Client: The target is a transposable element protein from Penicillium.

Target sequence: MKLILSHHHHTSITMPSTQLTQVPQSVLDLSGDLEELVYTKAAIGIYDRTMLAIVNPTTTPMELNLHHGSWLQAKSKVASLHRSIVADFNRLPRQMKRTFVRANRLTLSEHGFRPSADNLEITRPGSRRAIALL

Starting minibinder: SEREELIEKRREVLALIFKAFEILEEKARRRFPSDFGISASFRDRIREIVKLADILDELTHHSETDSDDFDKLYDEIEDFIREIRASD

Predicted structure:
């Protein structure tokens, strides 16, 4: 079973001529990263909750290795996504930064990001800047 | 044996949870953001999958769990998958 090992990056999208608006690539990258973070953290939660259901006398070494390997990859992916989200956000135009924070405030907060008061900066979870600003 | 049957049903439920999760991920990746926000439907469905995993964990740890408990959870997850697939 492949849950989180697949490359889930948002591919470059060519808009058809019938589209009314063009979405900037930076918005697509950021939204994709945030969706992948939500997905990846949920996968970690599922792995954590189901570890006992996997471990039993009939579980094969391959099953155990796949589960543990998937868990490790998800943890590493979360750290990478935290950095990518901040980087992608910093590339947004000012107007889009504010729009993005307003549209995603609950999701950002739930996942430990802290938007500045003017909605022009976000601080990733566990950064020293986030700690200092509290 | 009854113990072996319970272990096998537990594995089947777990596999189905992961299948539901894969289907949801695939659908989410094919969407384009039009309003800069992650859809509330996606977030709600992710929360539902996590709740199903919590139920599996509770059943695994409860001494009175039987085969019918796992069958019921399996059916609930199948209904959830059908709903995801139908929602397009």
């Amino acid at each position: 079973m492949k849950l989180i090992l697949s490359h889930h990056h948002h591919t470059s999208i060519t808009m058809p001529s019938t589209q009314l608006t063009q979405v900037p690539q930076s918005v697509l990258d950021l939204s994709g990263d945030l969706e992948e973070l939500v997905y990846t953290k949920a996968a970690i939660g599922i792995y954590d909750r189901t570890m006992l259901a996997i471990v039993n006398p009939t579980t094969t070494p391959m099953e155990l290795n796949l589960h543990h390997g998937s868990w490790l990859q998800a943890k590493s992916k979360v750290a990478s996504l935290h950095r990518s989200i901040v980087a992608d956000f910093n590339r947004l135009p000012r107007q889009m930064k504010r729009t993005f924070v307003r549209a995603n405030r609950l999701t950002l907060s739930e996942h430990g990001f802290r938007p500045s008061a003017d909605n022009l900066e976000i601080t990733r979870p566990g950064s020293r800047r986030a700690i200092a600003l509290l | 044996s009854e113990r072996e049957e319970l272990i096998e049903k537990r594995r089947e439920v777990l596999a189905l949870i992961f299948k539901a999760f894969e289907i949801l991920e695939e659908k989410a990746r094919r969407r384009f953001p039009s309003d800069f926000g992650i859809s509330a439907s996606f977030r709600d469905r992710i929360r539902e999958i996590v709740k199903l995993a919590d139920i599996l964990d509770e059943l695994t740890h409860h001494s009175e769990t039987d085969s019918d408990d796992f069958d019921k959870l399996y059916d609930e997850i199948e209904d959830f998958i059908r709903e995801i697939r139908a929602s397009d």

Consultant: All structures and binding changes here are computed predictions, unconfirmed by measurement.

Client: The first trial pairs p.Phe18Ser with p.Arg29Tyr in the binder's first helix. Phe18 rests on target Met1, Ile46 and Tyr47, while Arg29 hydrogen-bonds to target His8 and pairs with Glu36. Is the variant predicted to be less sticky?

Consultant: No, about equally sticky, so the starting design stays. Ser18 only grazes target Lys2 and Leu3, and Tyr29 lies against Ile13. The contacts don't explain why these losses cost so little.

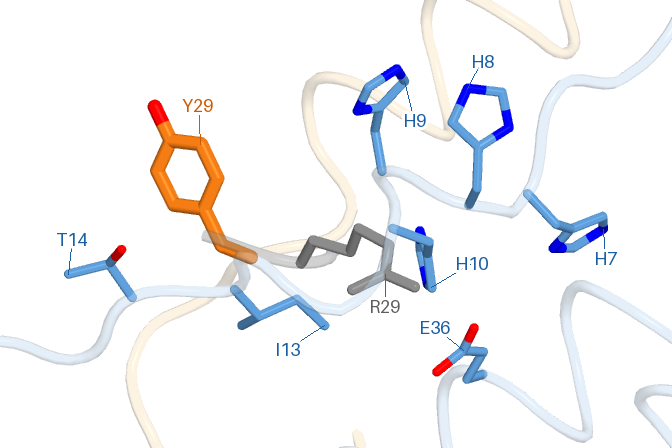
The p.Arg29Tyr edit near target His8, Ile13 and Glu36, with the old side chain gray, the new one orange and target residues blue. In every panel, a dashed line is a polar contact in that particular model; the text follows the consensus of the predictions, so the two can differ.

Client: Binder Arg11, in the first helix, hydrogen-bonds to target Thr59 and forms a salt bridge with Glu63. If p.Arg11Thr were the only change, would predicted binding remain the same?

Consultant: Yes, roughly, and the edit is not kept. Thr11 hydrogen-bonds to target Asn56 instead, which may offset the lost contacts.

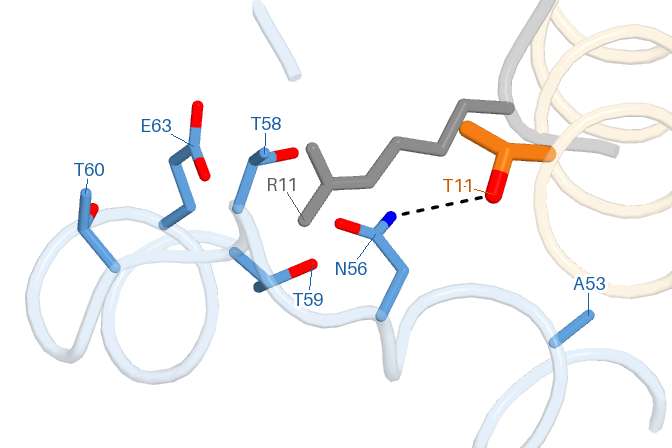
The p.Arg11Thr edit with target Asn56, Thr59 and Glu63.

Client: Binder Ala53, in the second helix, sits against target Ile46 and Arg49. How does p.Ala53Lys change predicted binding?

Consultant: It erodes binding and is dropped. No reliable bound arrangement emerges, but a long, positive lysine probably fits poorly in a snug spot beside the target's arginine.

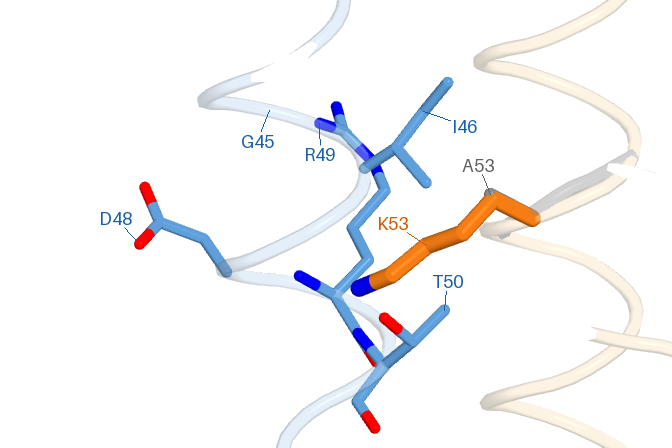
The p.Ala53Lys variant laid onto the earlier pose, near target Ile46 and Arg49.

Client: Binder Val50, on the same helix, also touches target Arg49. Is p.Val50Glu predicted to bind more tightly or more loosely?

Consultant: Far more tightly, and it becomes the best design so far. Glu50 still lies against Arg49 and adds a salt bridge, so complementary charge is the likely reason. The binder also shifts, letting its Arg10 hydrogen-bond to target Thr58 and Thr59.

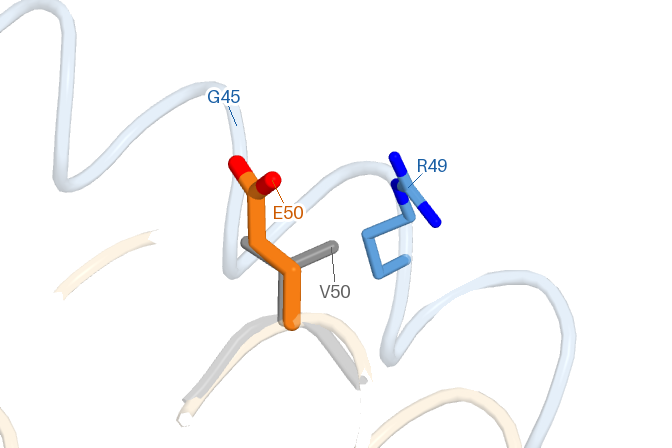
The p.Val50Glu edit by target Gly45 and Arg49, with the old binder laid onto the new pose.

Client: Next come p.Glu25Arg and p.Asp57Gln. Binder Glu25, in the first helix, leans on target Tyr39 near the like-charged Glu36; Asp57, in the second, touches target Leu52 and Ala53. Does the binder become less sticky in the prediction?

Consultant: Yes, so both are dropped. Arg25 keeps Tyr39 and pairs with Glu36, but approaches the positive target Lys77. Gln57 makes only faint contact, and a shift costs binder Arg10 its bonds to Thr58 and Thr59. Either edit could be responsible.

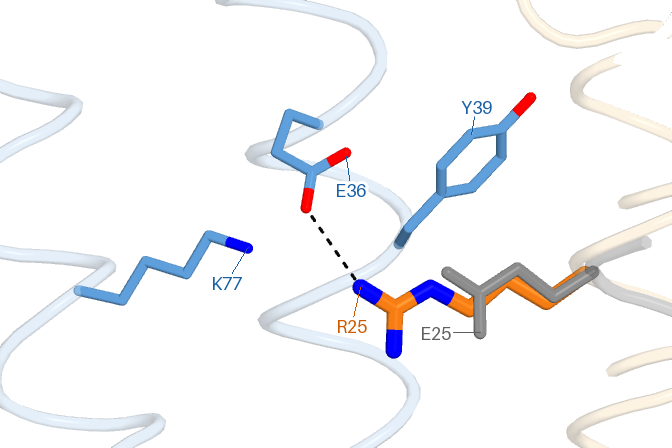
The p.Glu25Arg edit with target Glu36, Tyr39 and Lys77, the old binder laid onto the new pose.

Client: Binder His61, in the second helix, touches target Ala53 and hydrogen-bonds to the backbone of Val55. With p.His61Asp alone, would predicted binding hold steady?

Consultant: No, it would fall sharply, with no dependable pose, and the edit is discarded. Aspartate is shorter and cannot donate a hydrogen bond, and its charge probably suits this nonpolar patch badly.

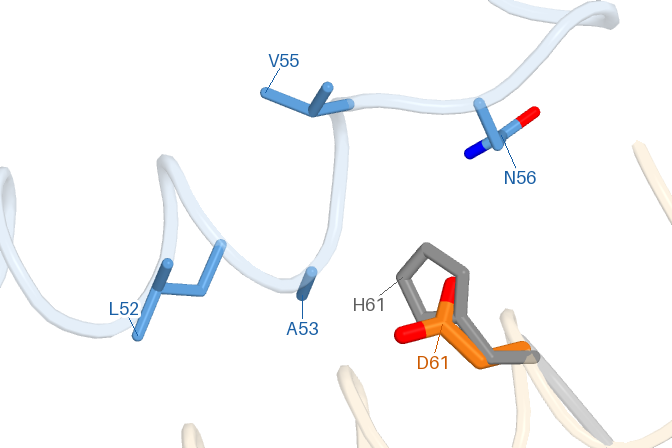
The p.His61Asp variant laid onto the earlier pose, near target Leu52, Ala53 and Val55.

Client: Binder Arg11 pairs with target Glu63, and Leu56, in the second helix, rests on target Ala53. What do p.Arg11Glu and p.Leu56Asn together do to predicted binding?

Consultant: They erode it severely, leaving no trustworthy pose, and neither is kept. Glu11 may repel Glu63 where neutral threonine was tolerated, and Asn56 gives up a hydrophobic side chain. The trial cannot separate these effects.

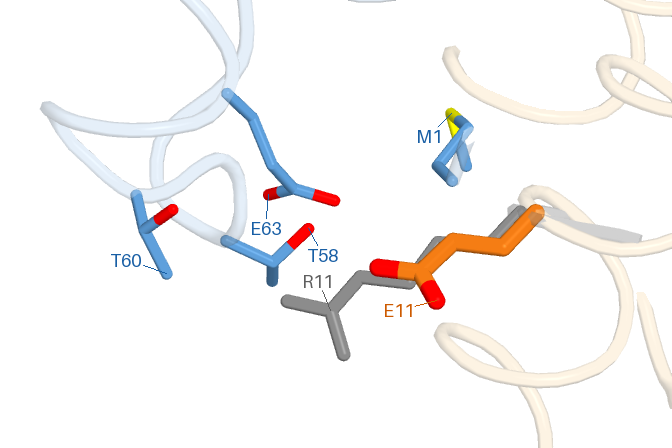
The p.Arg11Glu edit laid onto the earlier pose, near target Thr58, Thr60 and Glu63.

Client: Binder Arg10, in the first helix, hydrogen-bonds to target Asn56, Thr58 and Thr59 and pairs with Glu63. Is p.Arg10Gln expected to be a tighter or a looser binder?

Consultant: Looser, so arginine stays. The pose shifts, and Gln10 hydrogen-bonds to the backbone of target Ala53. Shorter and uncharged, it apparently cannot sustain arginine's polar network.

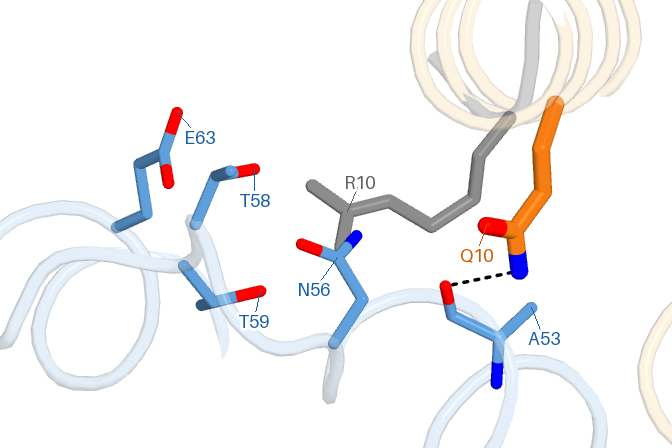
The p.Arg10Gln edit with target Ala53, Asn56, Thr58, Thr59 and Glu63.

Client: Back to binder Glu25, against target Tyr39 and near Glu36. Does p.Glu25Gly make the modelled binder less sticky?

Consultant: Yes, and it is rejected. Gly25 hardly reaches Tyr39, and in the shifted pose binder Ala28 and Arg29 lose that ring, though Phe21 gains it. Lost packing and glycine's poor helix propensity may outweigh any relief from charge repulsion.

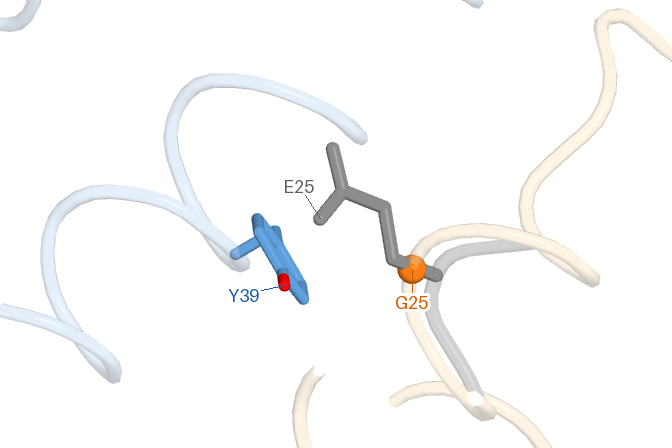
The p.Glu25Gly edit beside target Tyr39, with the old binder laid onto the new pose.

Client: Binder Glu22, in the first helix, has no lasting contact with the target. Would p.Glu22Ile alone leave predicted binding unchanged?

Consultant: No, it would drop steeply, so Glu22 stays. The variant has no credible pose, and the contacts offer no explanation.

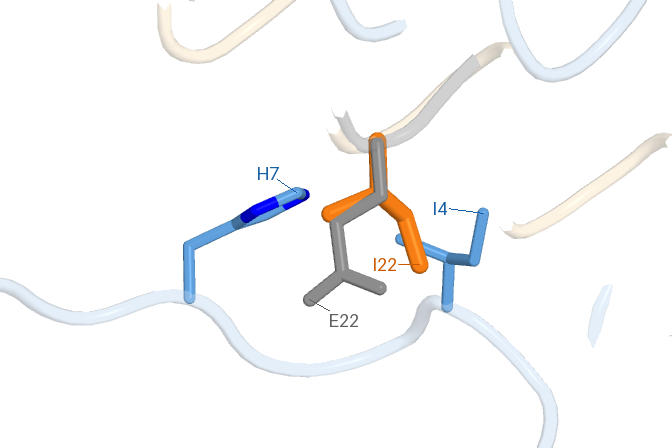
The p.Glu22Ile variant laid onto the earlier pose, near target Ile4 and His7.

Client: In the binder's second helix, Arg43 makes no consistent contact, and Leu56 touches target Ala53. How do p.Arg43Leu and p.Leu56Phe affect predicted binding?

Consultant: They boost it, and both join the best design so far. Leu43 brushes target Val38 and Thr107, while Phe56 covers Thr50 as well as Ala53. The binder shifts, losing its Arg10 bonds to Thr58 and Thr59 but bringing Phe21 onto target Tyr39. Broader hydrophobic contact plausibly helps, though neither edit can be credited alone.

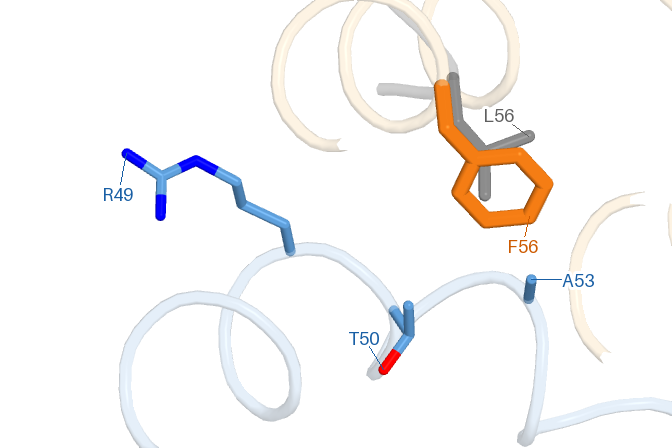
The p.Leu56Phe edit with target Arg49, Thr50 and Ala53, the old binder laid onto the new pose.

Client: Binder Phe18 lies against target Ile46, Tyr47 and Thr50. Is p.Phe18His tighter or looser in the prediction?

Consultant: Looser, and it is set aside. The smaller, more polar ring only skims those residues. Lost hydrophobic packing may matter in this design, but serine was tolerated alongside p.Arg29Tyr in the starting one, so phenylalanine's value seems to depend on context.

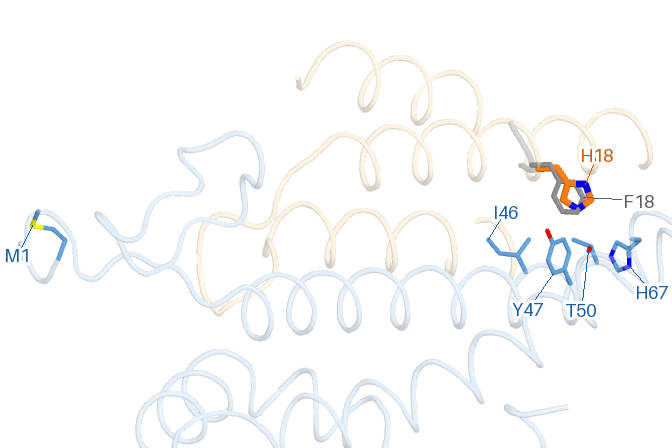
The p.Phe18His edit with target Ile46, Tyr47 and Thr50.

Client: Binder Glu22 still has no regular partner on the target. Is p.Glu22Asp predicted to reduce stickiness?

Consultant: Yes, so it is not adopted. Asp22 finds no partner either. Both aspartate and isoleucine favor helices less than glutamate does, which could explain both losses, but that is conjecture.

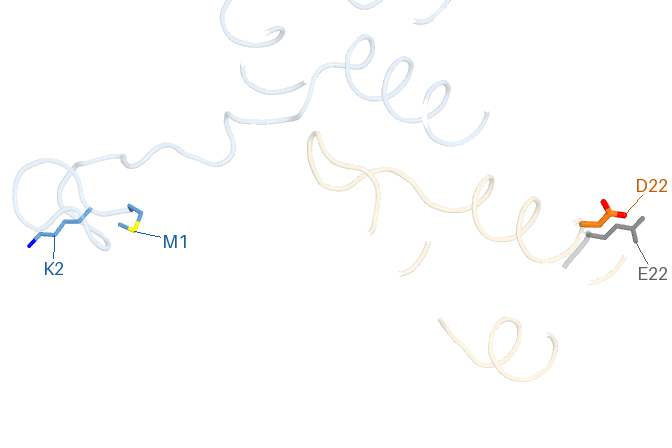
The p.Glu22Asp edit near target Met1 and Lys2.

Client: Binder Ala28, late in the first helix, just brushes target Glu35. If p.Ala28Arg were the only difference, would predicted binding stay the same?

Consultant: No, it would increase, making this the best design so far. Arg28 lies along target Glu35 and Glu36 and forms a salt bridge with Glu35; its reach and charge seem to suit this acidic patch. The binder's loop gains too, with Phe36 meeting target Val23, and Ile38 meeting Ser31 and Thr107.

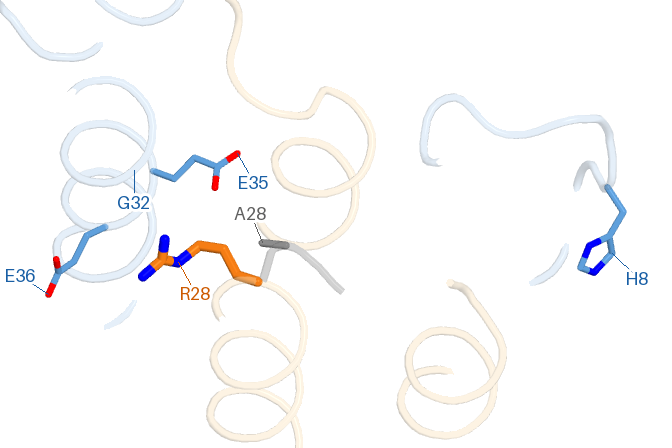
The p.Ala28Arg edit with target Gly32, Glu35 and Glu36.

Client: Binder Arg28 now pairs with target Glu35, and Arg47, in the second helix, with target Glu110. How do p.Arg28Asn and p.Arg47His change predicted binding?

Consultant: They erode it, so both arginines stay. Asn28 manages a hydrogen bond to Glu35, while His47 loses steady contact. Giving up those salt bridges probably outweighs a new one between binder Arg29 and target Glu36, though each edit's share is unknown.

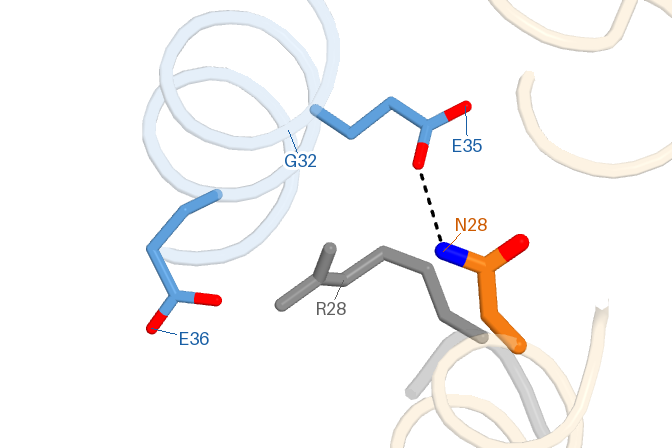
The p.Arg28Asn edit with target Gly32, Glu35 and Glu36.

Client: Binder Asp35, in the loop, lightly touches target Val23, Leu28 and Ser31. Is p.Asp35Glu modelled as tighter or looser?

Consultant: Looser, and it is dropped. The new glutamate only grazes Val23, and neighboring binder Phe36 loses both Val23 and its backbone hydrogen bond to Ser31. The shorter aspartate may help hold the loop's shape.

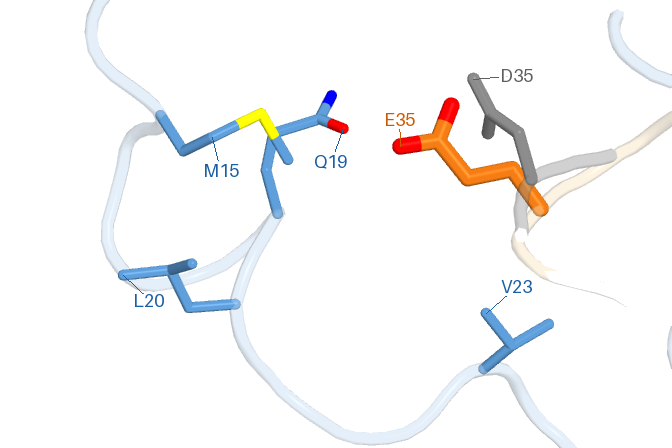
The p.Asp35Glu edit near target Leu20 and Val23.

Client: Now p.Glu22Ile comes with p.Ile38Asn. Binder Glu22 faintly touches target Tyr39; loop residue Ile38 nestles against target Ser31, Leu34, Glu35 and Thr107, its backbone bonded to Asn104. Is the variant predicted to be less sticky?

Consultant: Yes, and neither edit is kept. The binder sits differently, Ile22 has no stable contact, and Asn38 scarcely reaches Glu35. Losing a hydrophobic anchor is a plausible cause, but p.Glu22Ile was already unfavorable alone in an earlier design.

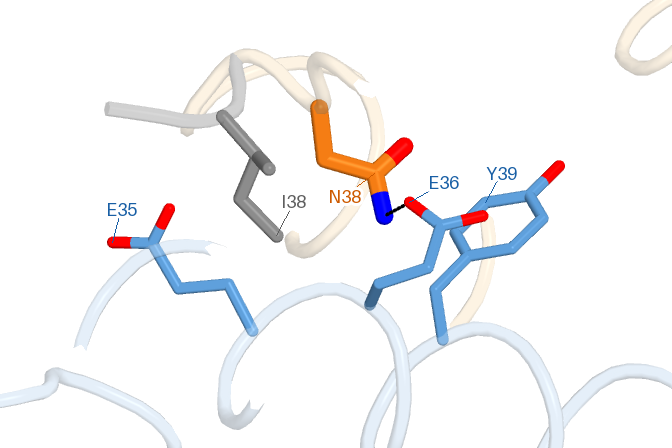
The p.Ile38Asn edit near target Glu35, Glu36 and Tyr39, with the old binder laid onto the new pose.

Client: Which design is best overall?

Consultant: The one carrying p.Ala28Arg, p.Arg43Leu, p.Val50Glu and p.Leu56Phe, predicted to bind far better than the start, with a confidently modelled interface.

Its sequence: SEREELIEKRREVLALIFKAFEILEEKRRRRFPSDFGISASFLDRIREIEKLADIFDELTHHSETDSDDFDKLYDEIEDFIREIRASD

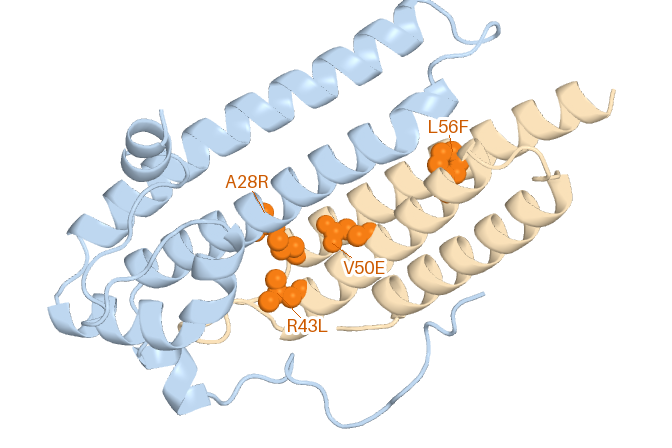
The whole final complex, with the target pale blue, the binder pale orange and side chains that differ from the start as orange spheres.

Client: What does this target want from a binder?

Consultant: The predictions favor hydrophobic contact along the target helix running from Val38 to Ala53, supplied by binder Phe18, Phe21, Phe42, Leu43, Ile46 and Phe56. In the loop, binder Phe36 lies among target Val23, Val27, Met96 and Phe100, with Ile38 alongside on Leu34 and Thr107. Several of these were never varied, so their role rests on the modelled structure.

They also favor complementary charge: binder arginines at 28 and 47 facing target Glu35 and Glu110, and acidic residues near target Arg49. Glu50 brought the large predicted gain, although in the final model it rests on target Ala42 while binder Asp54 pairs with Arg49. On the binder, they prefer arginine at 10, a small residue at 53 and histidine at 61.

They disfavor lysine at binder position 53, aspartate at 61, glycine at 25 and, less certainly, glutamate at 11 or asparagine at 38 or 56. They also favor leaving binder Glu22 and Asp35 alone: both hardly touch the target, yet even conservative swaps weaken predicted binding.